# Minibinder replacements against an immunity protein 30 domain

The target was an immunity protein 30 domain-containing protein from unclassified Cyanobacteriota.

Target sequence: MYGLIHFPESFDEKEQLQAFIDVAPKLIVRAPDWTKTLHYRILNDDPSRALYKELLHSSNSESRDVVYQLLKEIAANESPPLSLRAESVLTEDATRG

Starting binder sequence: SLERIRLIRESKKLLRKAAKLRLRILKFYAKDEETEESEKEEKEIIKEAKEVIEELKELIEEIKNSKDPIIKKLYRALANFREEFIVPLSD

Predicted complex (target, then binder):
Amino acid sequence: MYGLIHFPESFDEKEQLQAFIDVAPKLIVRAPDWTKTLHYRILNDDPSRALYKELLHSSNSESRDVVYQLLKEIAANESPPLSLRAESVLTEDATRG
Amino acid sequence: SLERIRLIRESKKLLRKAAKLRLRILKFYAKDEETEESEKEEKEIIKEAKEVIEELKELIEEIKNSKDPIIKKLYRALANFREEFIVPLSD
Repeated sequence: MYGLIHFPESFDEKEQLQAFIDVAPKLIVRAPDWTKTLHYRILNDDPSRALYKELLHSSNSESRDVVYQLLKEIAANESPPLSLRAESVLTEDATRG
Repeated sequence: SLERIRLIRESKKLLRKAAKLRLRILKFYAKDEETEESEKEEKEIIKEAKEVIEELKELIEEIKNSKDPIIKKLYRALANFREEFIVPLSD
């Protein structure tokens, strides 16, 4: 364990990301801008992005489909590096990355 | 120094508080109800968010010019939370 935010008492990032995935179908309807903002934060943090990709693979299909659609929109509408980071989450095999 | 140690400790504490607030907001949106309990929770969330944003602004100001590499990383995390919470309040 290393880094500034991963100390035990700060928060459980896996729990936070899992909660976010679980509510994503409702959240994108109720708060689409905030949902997008939170994805930008995840994509801009390499450890969070890797964990998020892993959690999405084991998530229910409804949540995963909603998240993947949003990531496709980010990949299509944003500039590098954000667009490329969104694509990396969408790729099942990190394509040697 | 004692000031450095205090700033790191306060930054980590505020980051934890901000992360808990995010989870509280997520749970609120997950319920998607219009009840008296929901209206009370929304008001409490808005109040807490305004307090957290103010605490973020104050701490960010104290550390924005630090050259300490640990504090610089804390600064970025705090700034990200400040930007993050502005969005839900504008909904």

None of these binders was made or assayed; all structures and effects on binding are computed predictions.

## Round 1: p.Arg16Pro/p.Glu84Arg

This pair was predicted to impair binding severely. Binder Arg16 had rested against target Ser10, and binder Glu84 against target Trp34 and Leu38, but the variant could not be placed reliably. Proline may have distorted the binder's first helix, or the new arginine may have been repelled by target Arg41. The starting design remained the running best.

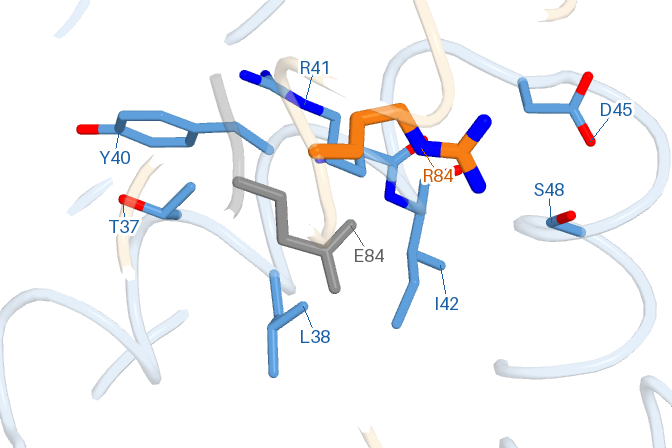
The p.Glu84Arg replacement, overlaid on the earlier pose near target Leu38 and Arg41, with the old side chain gray, the new one orange and target residues blue. In every panel, a dashed line is a polar contact in that particular model; the discussion ignores those that don't recur across predictions.

## Round 2: p.Leu15Gln/p.Glu83Asp

Predicted binding was improved, and the variant became the running best. Binder Leu15 had made no consistent contact, and Gln15 only grazed target Phe7. In the binder's third helix, the shorter Asp83 gave up Glu83's salt bridge to target Arg41. These contacts did not explain the gain.

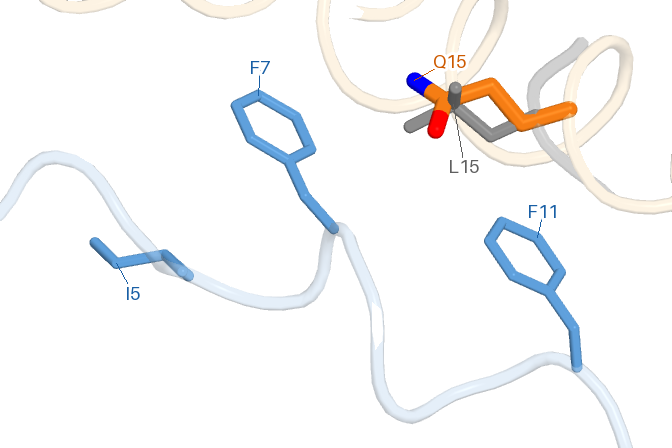
The p.Leu15Gln replacement beside target Ile5, Phe7 and Phe11.

## Round 3: p.Lys20Trp/p.Arg22Leu/p.Leu23Phe

The variant was predicted to bind far more weakly and was discarded. Binder Lys20 had only brushed target Gln16, while binder Arg22 had hydrogen-bonded to it and lain against target Trp34. Binder Leu23 had met target Glu15 and Gln16. No credible complex emerged, perhaps because leucine could not supply the hydrogen bond or the new rings crowded the interface.

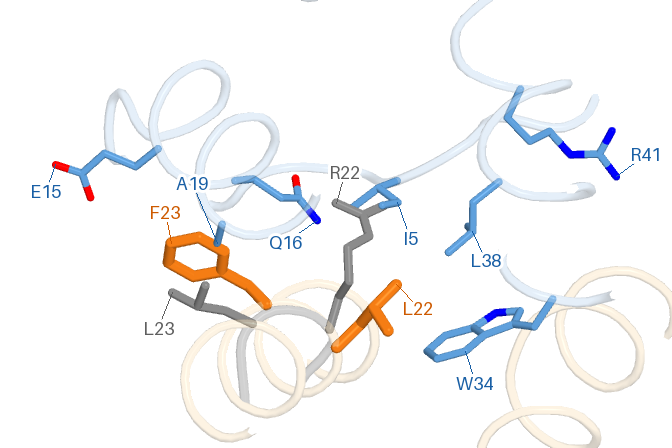
The p.Arg22Leu/p.Leu23Phe replacements among target Glu15, Gln16, Trp34 and Arg41.

## Round 4: p.Lys12Asn/p.Asp32Gly/p.Phe81Lys

These replacements were predicted to be very harmful and were dropped. In a binder loop, Asp32 had touched target Lys26 and formed a salt bridge with target Arg30, which glycine scarcely reached. Binder position 12 stayed marginal, binder position 81 lost its faint contact with target Arg41, and the pose shifted. The missing carboxylate was a plausible cause, though it was not tested alone.

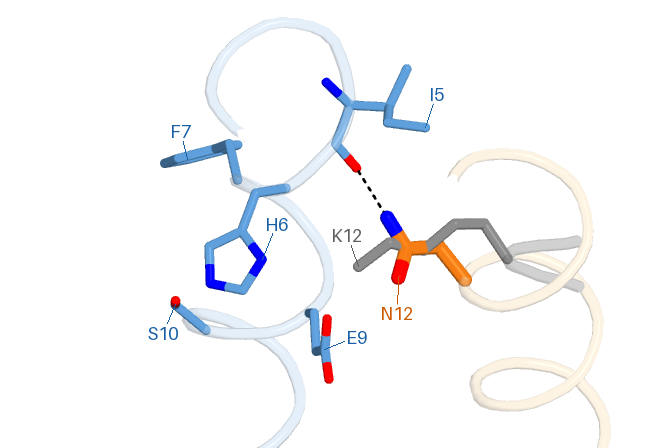
The p.Lys12Asn replacement near target Ile5, His6, Phe7 and Glu9.

## Round 5: p.Glu84Thr

Predicted binding was sharply reduced, so the glutamate stayed. Binder Glu84 had contacted target Trp34 and Leu38, hydrogen-bonded to Trp34 through its own backbone, and formed a salt bridge with target Arg41. With threonine, no dependable binding mode was found. Losing the charge probably mattered, and a beta-branched side chain may also have suited the helix poorly.

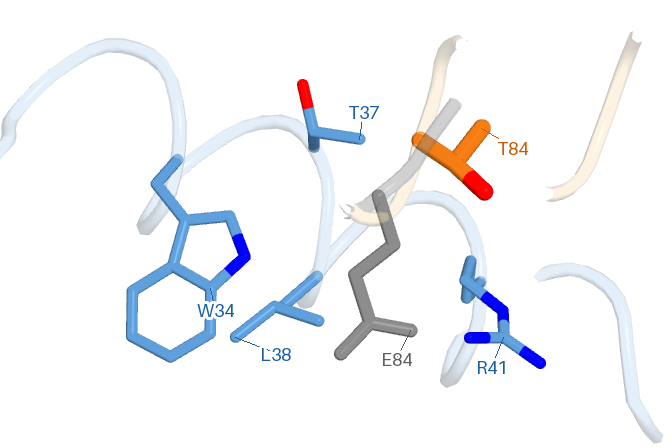
The p.Glu84Thr replacement facing target Trp34, Leu38 and Arg41.

## Round 6: p.Ala19Leu/p.Ala30Ile

The pair was predicted to impair binding greatly and was not kept. Binder Ala19 and Ala30 had made backbone hydrogen bonds to target Gln16 and Lys26, respectively, with Ala30 also touching target Val23. The variant's placement was uncertain. Such close backbone approaches may have left little room for branched side chains, but either replacement could have been responsible.

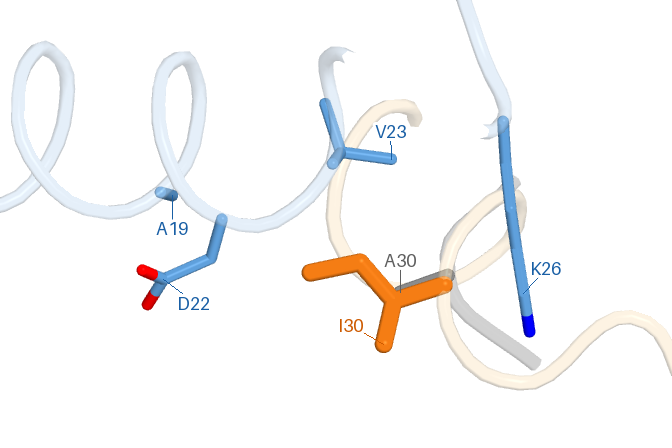
The p.Ala30Ile replacement beside target Asp22, Val23 and Lys26.

## Round 7: p.Leu26Phe/p.Lys27His/p.Lys73Glu

This variant was predicted to bind more tightly and became the running best. Binder Leu26 had touched target Phe20 and Trp34; phenylalanine also reached target Ala19, Val23, Leu27 and Leu38. Binder His27 lost the lysine's salt bridge to target Glu15, and binder Glu73 lost a glancing contact with target Phe7. Fuller occupation of the hydrophobic pocket seemed the likeliest explanation, although the changes were not separated.

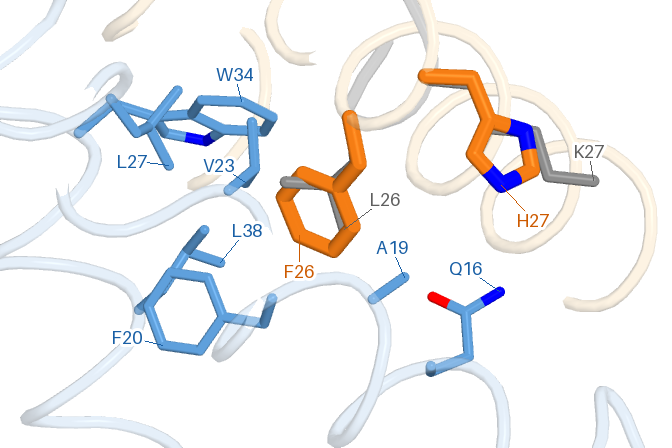
The p.Leu26Phe/p.Lys27His replacements near target Phe20, Val23, Leu27, Trp34 and Leu38.

## Round 8: p.Ile8Met/p.Phe26Tyr

Predicted binding was reduced, leaving the running best in place. Binder position 8 stayed clear of the target with either side chain, and binder Tyr26 met the same pocket residues as phenylalanine. Burying a hydroxyl in nonpolar surroundings may have been costly, though an indirect effect of the methionine remained possible.

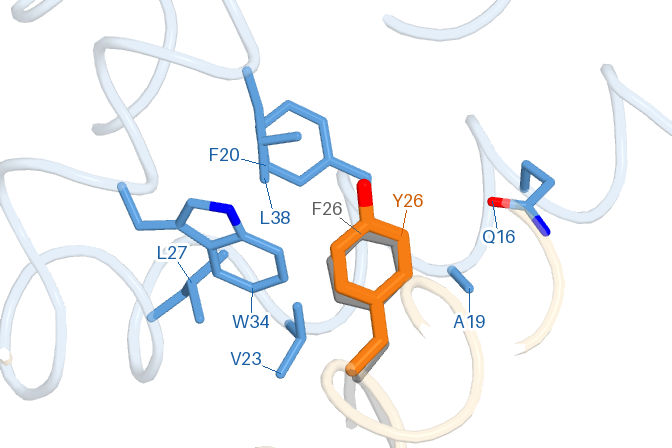
The p.Phe26Tyr replacement among target Phe20, Val23, Trp34 and Leu38.

## Round 9: p.Gln15Leu/p.Ala30Gln

These replacements were predicted to be helpful, and both were carried forward. The restored binder Leu15 settled against target Phe11, which glutamine had only skimmed, suggesting better nonpolar packing. Binder Gln30 kept alanine's contacts with target Val23 and Lys26, so a longer side chain could fit there. Elsewhere, binder Arg16 gained target Phe11 and binder Arg22 gained target Leu4, while binder Glu84 lost its backbone hydrogen bond.

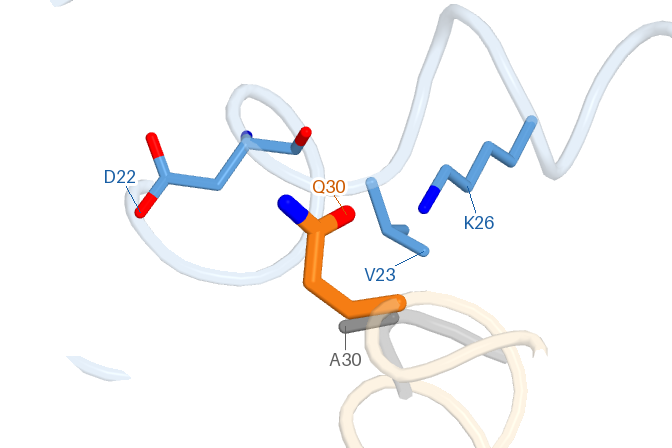
The p.Ala30Gln replacement beside target Asp22, Val23 and Lys26.

## Round 10: p.Leu74Met/p.Arg76Tyr

Predicted binding was essentially unchanged, and the pair was not adopted. Binder Met74 lay against target Phe7 as leucine had, consistent with their similar size and nonpolar character. Binder Tyr76 lost the arginine's contact with target Tyr2, which therefore appeared dispensable.

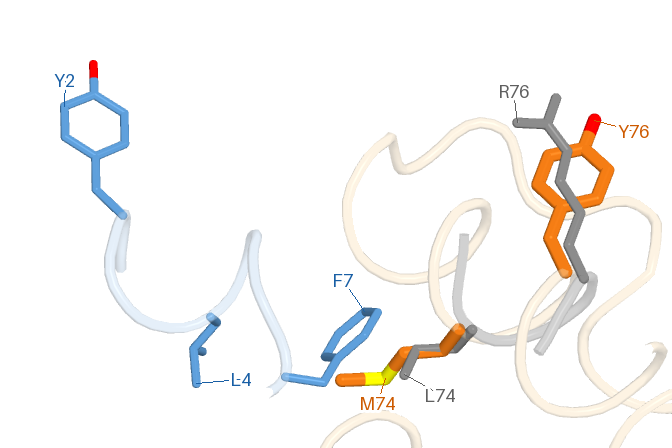
The p.Leu74Met/p.Arg76Tyr replacements near target Tyr2, Leu4 and Phe7.

## Round 11: p.Phe26Ile/p.Asn80Leu

The variant was predicted to bind much more weakly and was set aside. Binder Ile26 still touched target Ala19, Val23 and Trp34 but no longer reached Phe20, Leu27 or Leu38. Binder Leu80 stayed against target Arg41 without the backbone hydrogen bond Asn80 had made. An underfilled pocket and the lost bond may both have contributed.

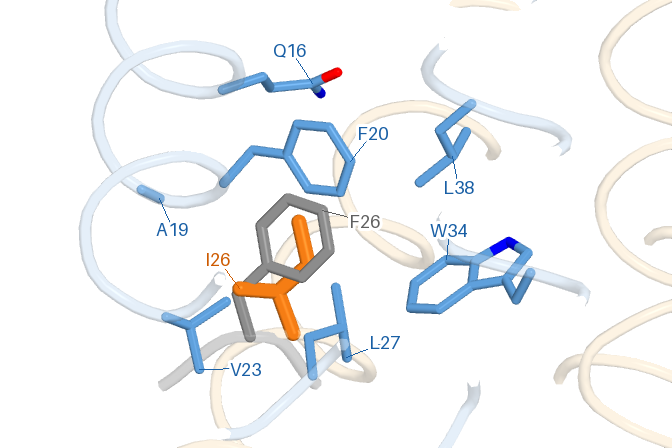
The p.Phe26Ile replacement among target Ala19, Phe20, Val23 and Trp34.

## Round 12: p.Arg16Phe/p.Val87Met

This pair was predicted to be harmless but offered no clear gain, so the running best stood. Binder Phe16 touched target Ser10, whereas arginine had touched target Phe11. Binder Met87 kept valine's contacts with target Asp33 and Trp34 and extended to Thr37. Both sites seemed able to take other side chains.

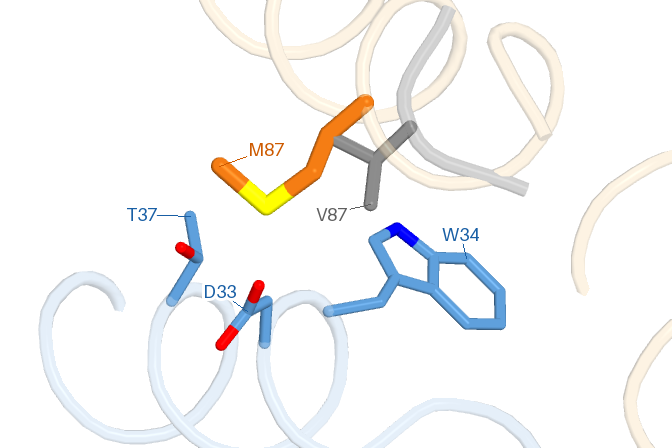
The p.Val87Met replacement beside target Asp33, Trp34 and Thr37.

## Round 13: p.Tyr29Phe

Removing this hydroxyl left predicted binding about the same, and tyrosine was retained. Binder Phe29 rested against target Leu27 and Arg30 just as Tyr29 had, suggesting that the ring provided the useful contact.

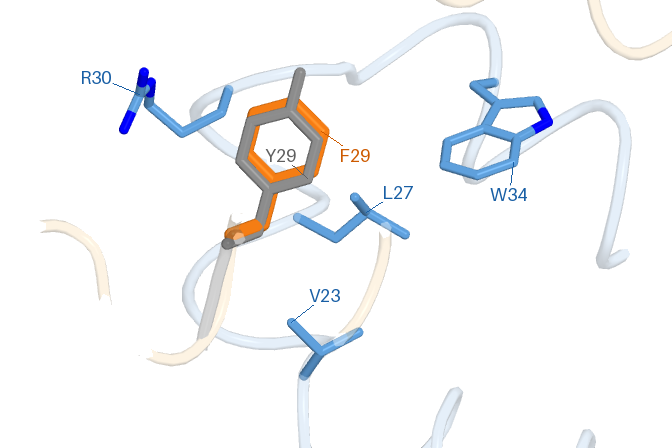
The p.Tyr29Phe replacement next to target Leu27 and Arg30.

## Round 14: p.Lys12Pro/p.Tyr29Gln

The pair was predicted to be highly harmful and was rejected. Binder Lys12 had touched target Phe7 and formed a salt bridge with target Glu9, while binder Tyr29 had covered target Leu27 and Arg30. The variant had no trustworthy pose. A proline within the first helix, the missing aromatic ring, or both could have accounted for this.

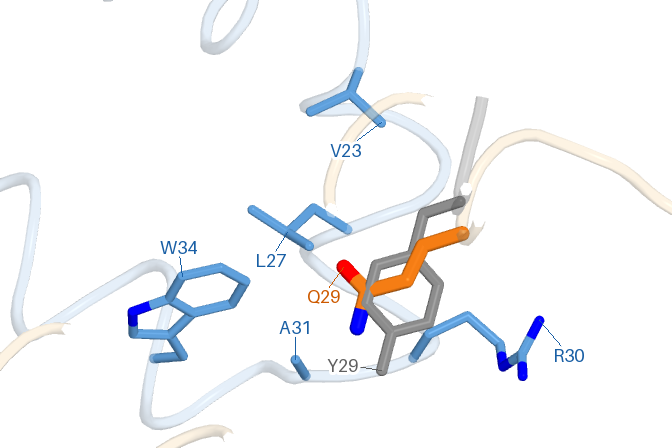
The p.Tyr29Gln replacement, overlaid on the earlier pose near target Leu27, Arg30 and Trp34.

## Round 15: p.Leu23Ala/p.Leu74Val

Predicted binding was strongly reduced, and both leucines stayed. Binder Ala23 lost leucine's contacts with target Glu15 and Gln16, and binder Val74 hardly reached target Phe7. Binder Ala19 also lost its backbone hydrogen bond to target Gln16. The shorter side chains probably left gaps in the interface.

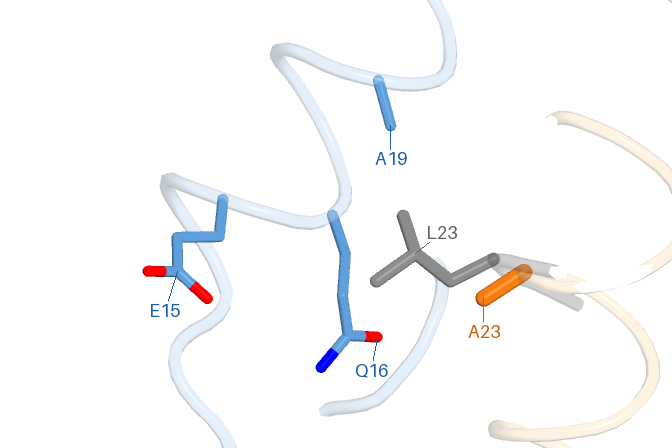
The p.Leu23Ala replacement facing target Glu15, Gln16 and Ala19.

## Round 16: p.Pro88Phe

This replacement was predicted to improve binding and entered the running best. Binder Phe88 lay against target Trp34, as proline had. It may have offered a broader aromatic surface or relieved strain near the end of the third helix. Distant contacts changed too: binder Phe81 gained target Phe11 as binder Leu15 and Arg16 lost it, and binder Lys12 and Arg16 formed hydrogen bonds with target Ser10 and Glu9, respectively.

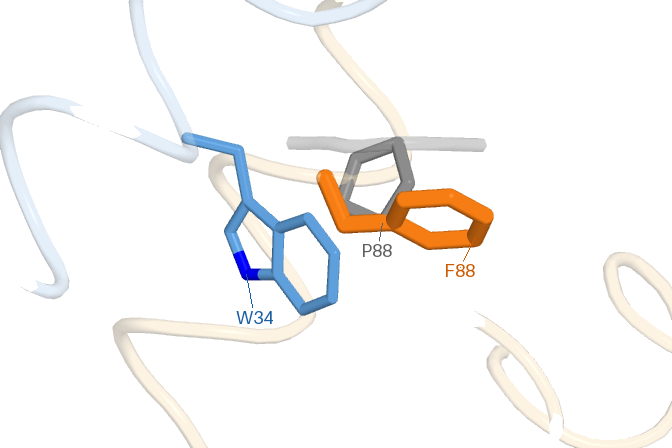
The p.Pro88Phe replacement beside target Trp34.

## Round 17: p.Leu23Asn/p.Ile70Tyr

The variant was predicted to bind more weakly and was not carried forward. Binder Asn23 gave up leucine's contact with target Glu15 and merely brushed target Phe11. Binder Tyr70 grazed target Glu9, where isoleucine had made no lasting contact. As in round 15, shrinking binder position 23 coincided with losing the Ala19 hydrogen bond, hinting that leucine helped seat the helix.

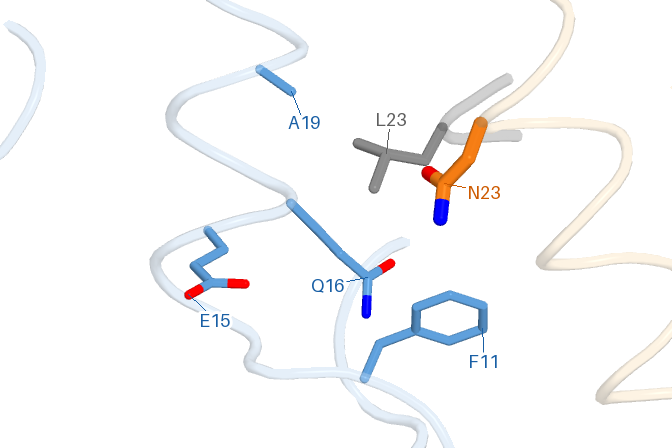
The p.Leu23Asn replacement near target Phe11, Glu15 and Gln16.

## Round 18: p.Glu84Asp

Predicted binding was practically unchanged, and the running best kept its glutamate. Binder Asp84 preserved the backbone hydrogen bond to target Trp34, the contact with Leu38 and the salt bridge to Arg41, although neighboring binder Asp83 lost its own bridge to that arginine. Compared with the earlier threonine, this suggested that charge mattered more than length.

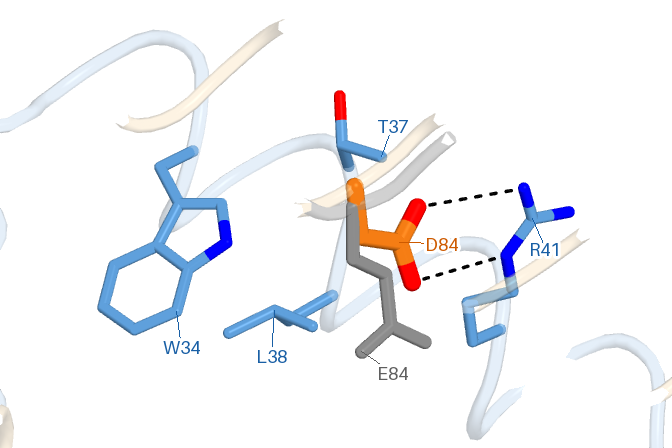
The p.Glu84Asp replacement facing target Trp34, Leu38 and Arg41.

## The final design and what the target favors

The best design came from round 16 and differed from the start by p.Leu26Phe/p.Lys27His/p.Ala30Gln/p.Lys73Glu/p.Glu83Asp/p.Pro88Phe. It was predicted to bind far more tightly, with a confidently modelled interface.

Final binder sequence: SLERIRLIRESKKLLRKAAKLRLRIFHFYQKDEETEESEKEEKEIIKEAKEVIEELKELIEEIKNSKDPIIKELYRALANFRDEFIVFLSD

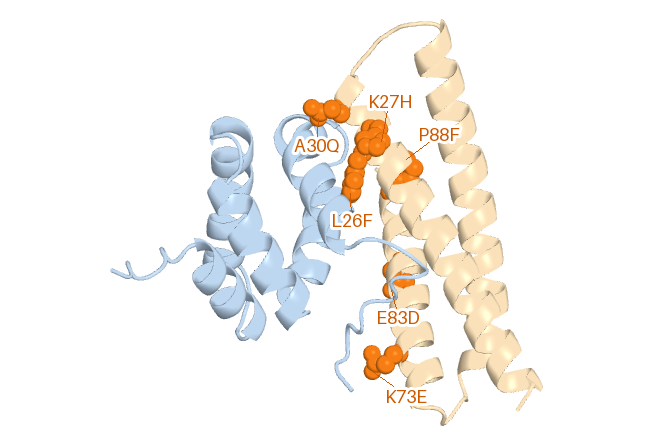
The final complex, with the target pale blue, the binder pale orange and side chains that differ from the start as orange spheres.

The predictions favored a hydrophobic core around target Trp34. Phenylalanine at binder position 26 filled the pocket lined by target Ala19, Phe20, Val23, Leu27, Trp34 and Leu38, while binder Arg22, Ile25, Val87 and Phe88 also contacted the tryptophan. Either tyrosine or phenylalanine served at binder position 29, against target Leu27 and Arg30.

Around that core, the predictions favored acids facing the target's arginines: glutamate or aspartate at binder position 84 for Arg41, and probably Asp32 for Arg30. Designs also fared best with binder Ala19 and Leu23 near target Gln16 and Glu15, Asn80 near target Arg41, and leucine or methionine at binder position 74 against target Phe7.

The clearest change to avoid was threonine in place of the acid at binder position 84. Less certainly, because they came with other replacements, the predictions also disfavored prolines in the first helix, isoleucine or tyrosine at position 26, branched bulk at positions 19 and 30, and smaller side chains at positions 23 and 74.